Researcher: The target is a Clostridium protein containing a resolvase/invertase-type recombinase catalytic domain: MLYGYIRINEEKGQLLEKINILEKEKCDKILYDSSSTYSNKRPNLRNLLSLIEEGDTIVVESLINFSREIIDCGNIVEEILKKGGSVKVLDLGIIDNKIENKKIIDTFRCMVQFKKDALIENATIGKIIAKKNKDFKDGRPKKYTKKQLDHALSLLAVNGGDLSYNEVSQLTKISKSTLIREVKKSR

The starting minibinder is: HRRSRAELIEILRSSDDPRERLSAARELRARGDGSAEARQALLFRFARELSDDVDFEIFKWFVANPQ

The predicted pose of the binder on its target:
């Protein structure tokens, strides 16, 4: 079967335009997920991955439609290939094990691995720097914009989000005490 | 005004604006610039890049310019 998969941002609402693009590819079935700032759940992608059989093809406009993170995108593509499927990426080409597509799949795998290794190295360097700052006693207010603060506050469970104060603090680099203070101000 | 390869490379290495970095990567790919200088700058940026859009644009350049 030829499946189309669409990922949309709730703020844009351009689903019909994207369906028309994939219908030109003559997809037998088109599935989509929406995403928001608060959640990256992809239930229809998960369902699609469970349905894939050998000889099936998944069509996407771009690889970012699978995942906003290129490493997770790599995992999704490899799962499709493991099941004997193919990925047709409209802005890139076909990713499968056929000889004519070997250049694309080899480059894809190399770049995903390169990114994994680079992120591990960068995280290690950040841990070294954080250890050197372990004796820092005075809480330095981290510089952040009002937009960054408002986004962080929207992620908090107390404001209808999915994340704890600790989780939001780690993601945004805004201190937990700042987040607690700002929630109290808005009430 | 068309930006030089050197200007695009400087943006990739040192701009703190992901929109500028995205524009530079797109321009290098659109030109078909497969130079060693462009490759080095794109690898440098890709290793450090946190913007999803920039990552995928650089990746597309590498598909077009393997090695």

Where do they meet?

Modeller: Binder helices 3 and 4 lay F46, F56, F59 and V63 on a hydrophobic target surface that includes L63, I64, I70, L92, F108, M111 and F114. Around it, binder D52, D55 and K60 form salt bridges with target R68, K115 and D91, respectively. All structures and binding effects here are computed, not measured, and may be mistaken.

Researcher: What does F62Q do to the binder?

Modeller: Predicted binding is essentially unchanged. Glutamine keeps the ring's contact with target M111 and adds T107, so this helix 4 position seems not to need an aromatic.

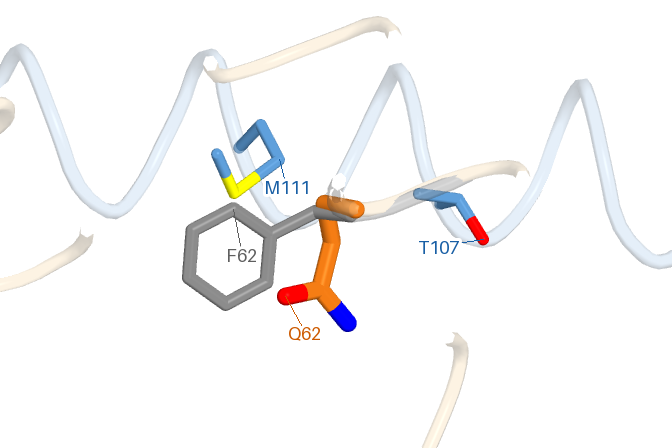
F62Q beside target T107 and M111, with the old side chain gray, the new one orange and target residues blue. These views use one predicted model apiece and draw its polar contacts as dashes; the text counts only contacts that most of the models share.

Researcher: And F59Y/V63I?

Modeller: That candidate comes out far behind in the prediction. Both residues keep their target neighbours, so the contacts don't explain it. A hydroxyl or an extra methyl may crowd the hydrophobic surface, but either could be responsible.

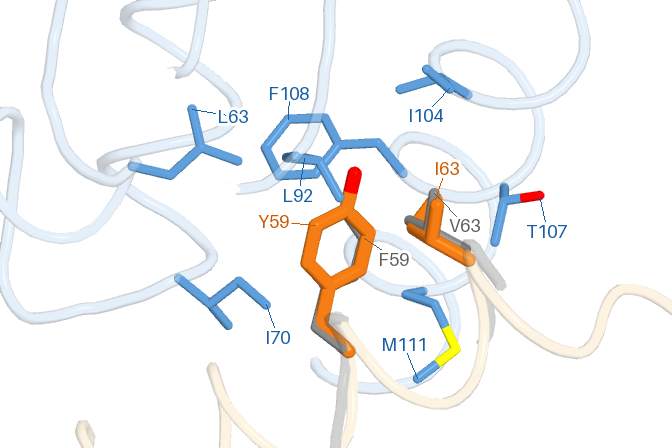
F59Y/V63I among target L63, I70, L92, I104, T107, F108 and M111.

Researcher: What about F56D?

Modeller: It is expected to hurt. The ring covers target L63, I64, I70 and C73. Aspartate retains only I64 and brings a negative charge near target D91, which probably repels it.

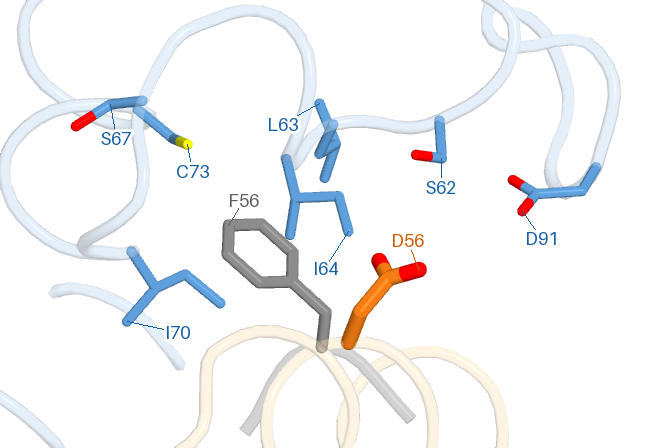
F56D with target L63, I64, I70, C73 and D91.

Researcher: How does F59W fare?

Modeller: Predicted binding is greatly reduced. Phenylalanine nestles among target L63, I70, L92, F108 and M111, whereas with tryptophan no reliable bound arrangement emerges. The pocket may be too small for the double ring.

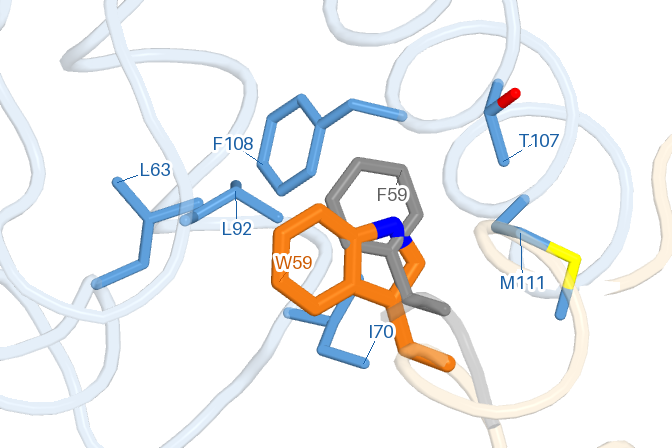
F59W with target L63, I70, L92, T107, F108 and M111.

Researcher: What happens with F46Y/E49D/F62L?

Modeller: It falls behind in the prediction. The old contacts persist, and binder Y46 even adds a hydrogen bond to the backbone of target M111. Burying that hydroxyl might cost more than the bond repays, but the three replacements aren't separated.

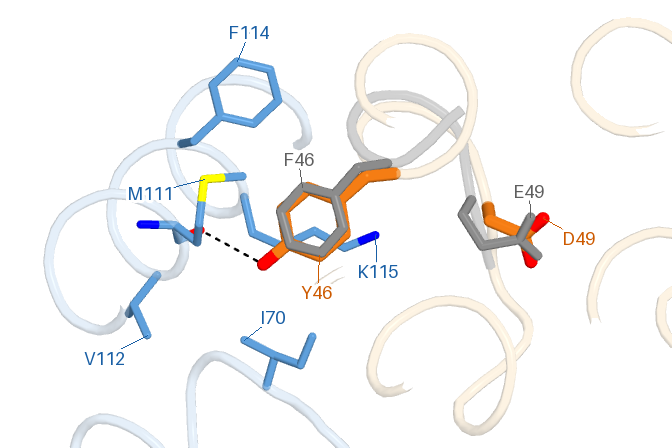
F46Y and E49D near target I70, M111, F114 and K115.

Researcher: And R13Y, in helix 1?

Modeller: This comes out ahead in the prediction and becomes the reference. Arginine has no lasting target contact, while tyrosine rests on target A157 and V158. Binder S14 and D16 also gain hydrogen bonds to target K176 and N166, respectively, suggesting that the ring helps seat helix 1 on a second patch.

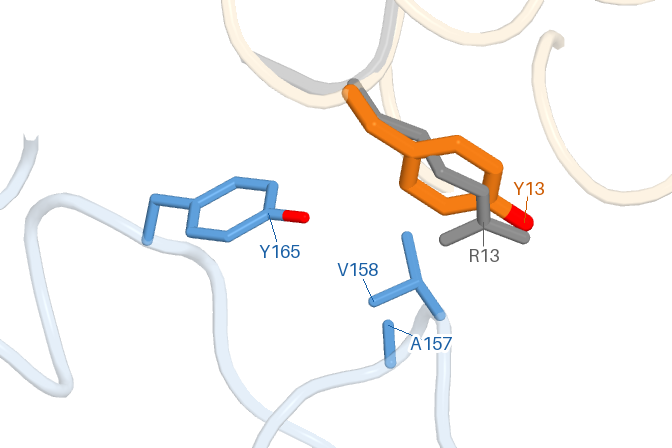
R13Y beside target A157, V158 and Y165.

Researcher: What does E49D do alone?

Modeller: Predicted binding holds steady, so the reference stays. This loop residue bonds to target K115 through its backbone, which a shorter side chain still allows. That shifts suspicion for the earlier triple's loss toward F46Y or F62L.

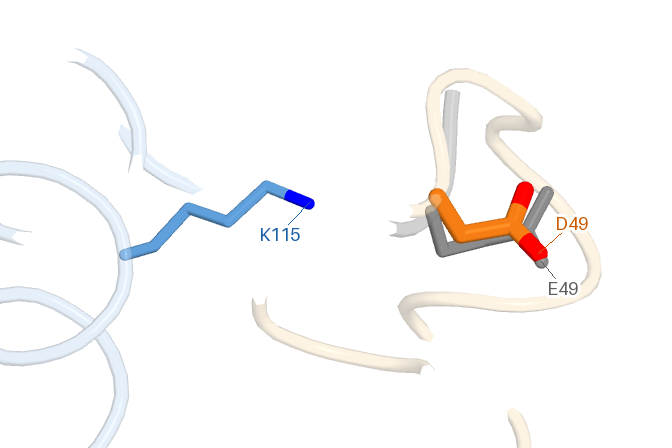
E49D beside target K115.

Researcher: What about S14T/D16K/R48K?

Modeller: Together they are expected to hurt. Binder residue 14 leaves target Y165, K176 and I180, and residue 16 loses N166 and its salt bridge to K176, a partner lysine would repel. Residue 48 gives up target D162 and E167, only grazing K115 and N122. The binder shifts and its Y13 contacts disappear, so no single cause stands out.

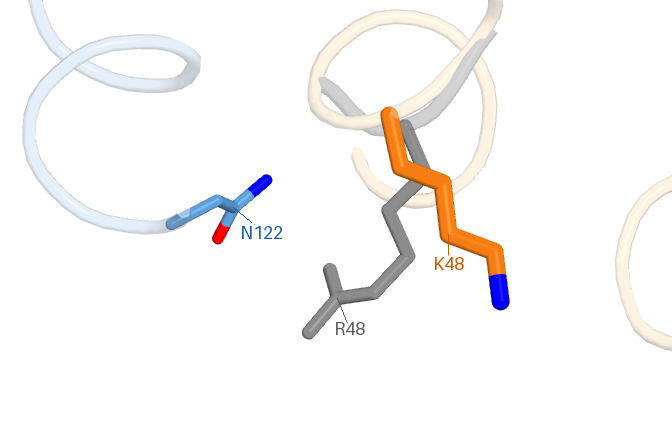
R48K near target N122.

Researcher: And D16H/L43A/K60L?

Modeller: Predicted binding is reduced. Binder H16 loses target N166 and K176, A43 no longer reaches target F114, and L60 trades the salt bridge with target D91 for contact with L63. The binder repositions, and new contacts elsewhere apparently don't compensate.

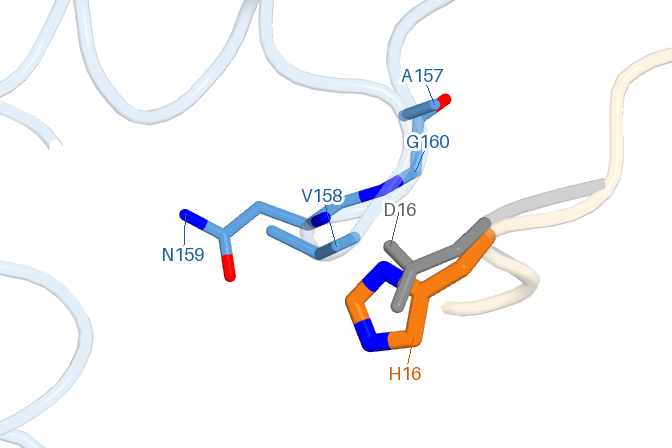
D16H near target A157, V158, N159 and G160.

Researcher: How does D52P/Q67N do?

Modeller: Predicted binding is improved, and both replacements carry forward. Proline still lies against target R68 but gives up the salt bridge, while binder residue 67 stays clear of the target. Proline may steady the start of helix 4, though the contacts don't account for the gain.

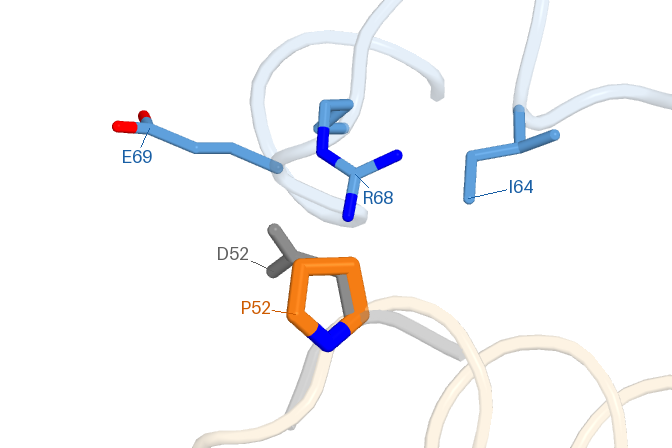
D52P with target I64, R68 and E69.

Researcher: What about E49S/F59L?

Modeller: It comes out level in the prediction and isn't kept. Serine preserves the backbone bond to target K115. Leucine holds target I70, F108 and M111 while losing L63, so a smaller hydrophobe appears acceptable. The binder also shifts, losing some helix 1 contacts.

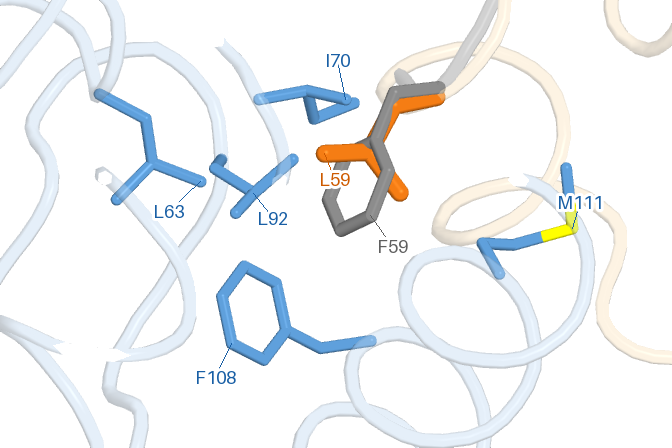
F59L among target L63, I70, L92, F108 and M111.

Researcher: And E10D/F56Y/F59L?

Modeller: This candidate is expected to help, and becomes the reference. Binder residue 10 moves its salt bridge from target K184 to R187. Tyrosine keeps the ring's hydrophobic neighbours, leaves target R68 and hydrogen-bonds to the backbone of target S67. Leucine packs as before. The credit belongs to the set.

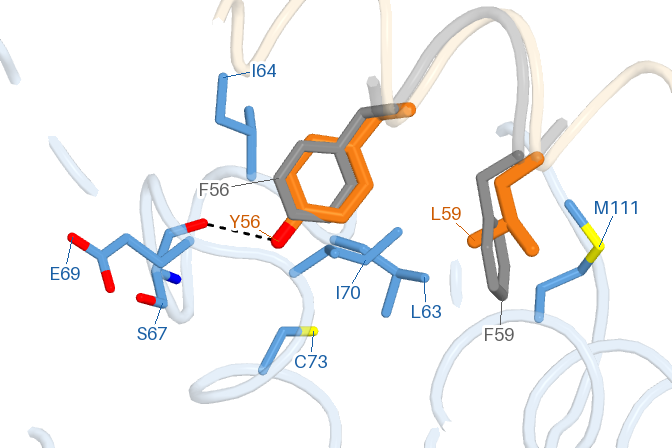
F56Y and F59L with target L63, I64, S67, I70, C73 and M111.

Researcher: What if Y56F reverses one of those?

Modeller: Predicted binding hardly moves, and tyrosine stays. Phenylalanine loses the bond to target S67 and regains R68. The hydroxyl therefore seems dispensable, and is unlikely to explain the preceding gain alone.

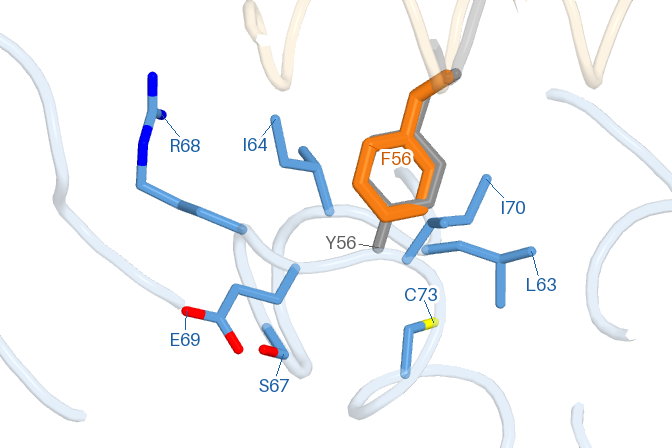
Y56F with target L63, I64, S67, R68, I70 and C73.

Researcher: What does F44Y/D55N/F62W do?

Modeller: The prediction puts it behind. Binder residue 44 loses target A157, L163 and S164, residue 55 swaps its salt bridge to target K115 for a hydrogen bond, and W62 still touches target M111. Helix 1 contacts also drop away. A loosened second patch is a plausible cause, but no replacement is isolated.

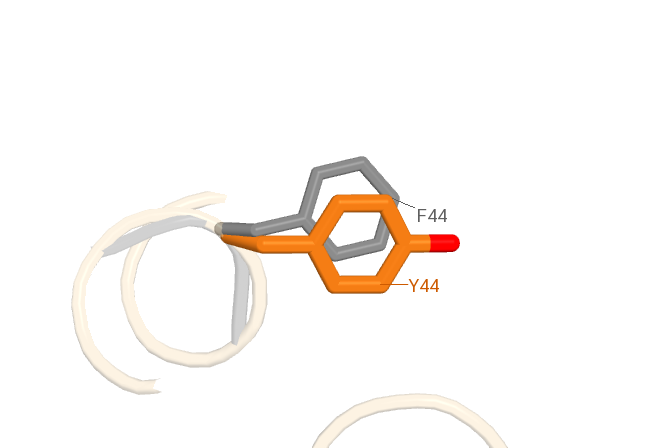
F44Y, with no target residue close enough to be drawn.

Researcher: And Y56T?

Modeller: It is expected to make little difference, so the reference stands. Threonine only brushes target S62, I64 and D91, giving up the ring's packing. The earlier penalty for aspartate may thus reflect charge more than size, although that binder differs elsewhere too.

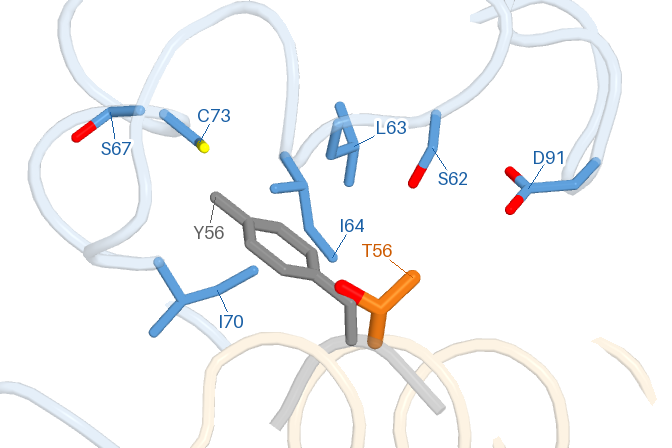
Y56T with target S62, L63, I64, S67, I70, C73 and D91.

Researcher: How about D16Q/E49W/P52K?

Modeller: Predicted binding falls sharply. Binder Q16 trades the salt bridge with target K176 for contact with N159. W49 leaves target K115 for L119, D162 and L163, and K52 leaves target I64 and R68 to pair with E69. The binder shifts and its D10 and Y13 lose partners, so the new contacts seem to come at the old ones' expense.

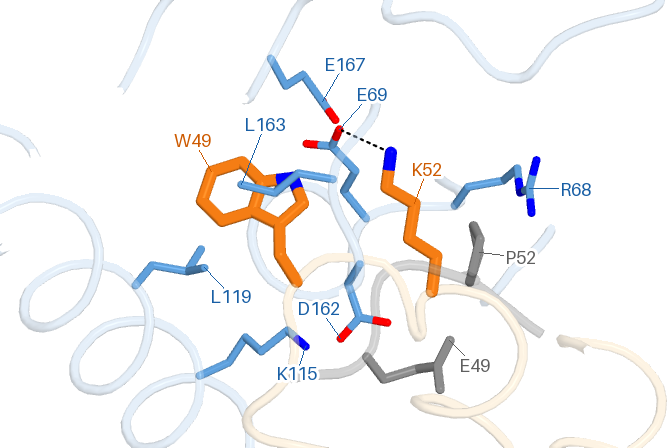
E49W and P52K with target R68, E69, K115, L119, D162 and L163.

Researcher: What does F46A do?

Modeller: It is expected to hurt. Alanine keeps target F114 and the backbone bond to K115, but loses packing against I70, M111 and K115. The ring probably fills space that a methyl cannot.

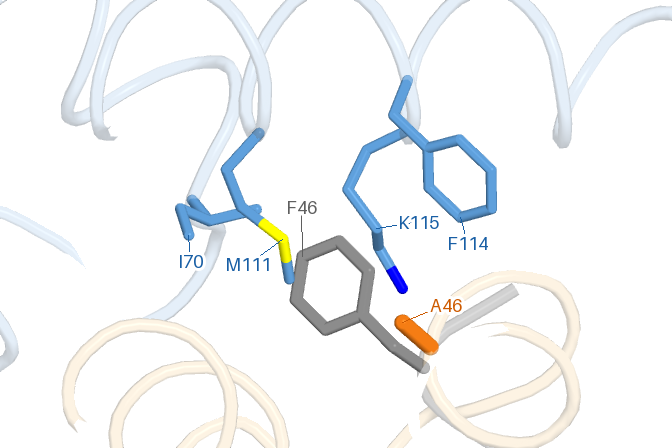
F46A with target I70, M111, F114 and K115.

Researcher: And P52V?

Modeller: Predicted binding is about the same, and proline remains. Valine adds target E69 and I70 to I64 and R68, while binder F46 and Y56 lose some contacts. Proline's rigidity therefore seems inessential.

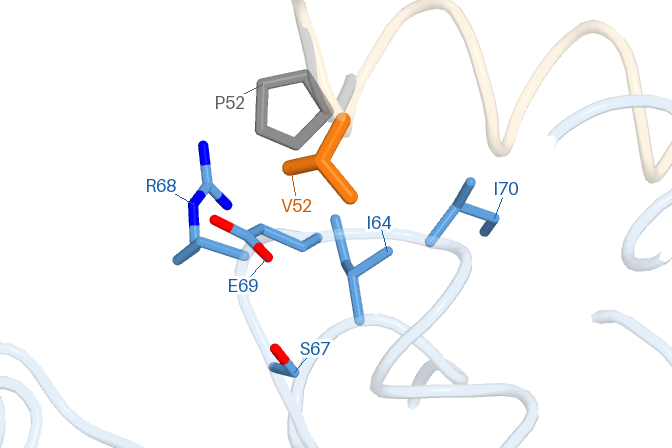
P52V with target I64, S67, R68, E69 and I70.

Researcher: Which design is best overall?

Modeller: The one carrying E10D/R13Y/D52P/F56Y/F59L/Q67N, which comes out far ahead of the start in the prediction, with a confidently modelled interface: HRRSRAELIDILYSSDDPRERLSAARELRARGDGSAEARQALLFRFARELSPDVDYEILKWFVANPN

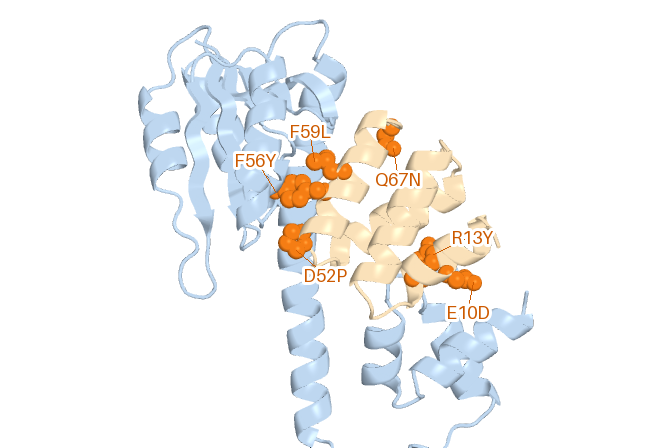
The final complex, with the target pale blue, the binder pale orange and side chains that differ from the start as orange spheres.

Researcher: What does this target want from a binder?

Modeller: The predictions favor covering two patches. On the main hydrophobic surface, they favor phenylalanine at binder position 46 and leucine or phenylalanine at 59, with V63 alongside. On the second patch, they favor tyrosine at 13 against target A157 and V158. Binder F44, S14 and R48 also engage that region, and D16, D55 and K60 pair with target K176, K115 and D91, though none of these is varied alone.

Binder positions 49, 52, 56 and 62 tolerate some variety, with 52 accepting proline or valine and 56 an aromatic or threonine. The predictions argue against a larger ring at 59, alanine at 46, aspartate at 56 near target D91, and combinations that pull helix 1 off its patch.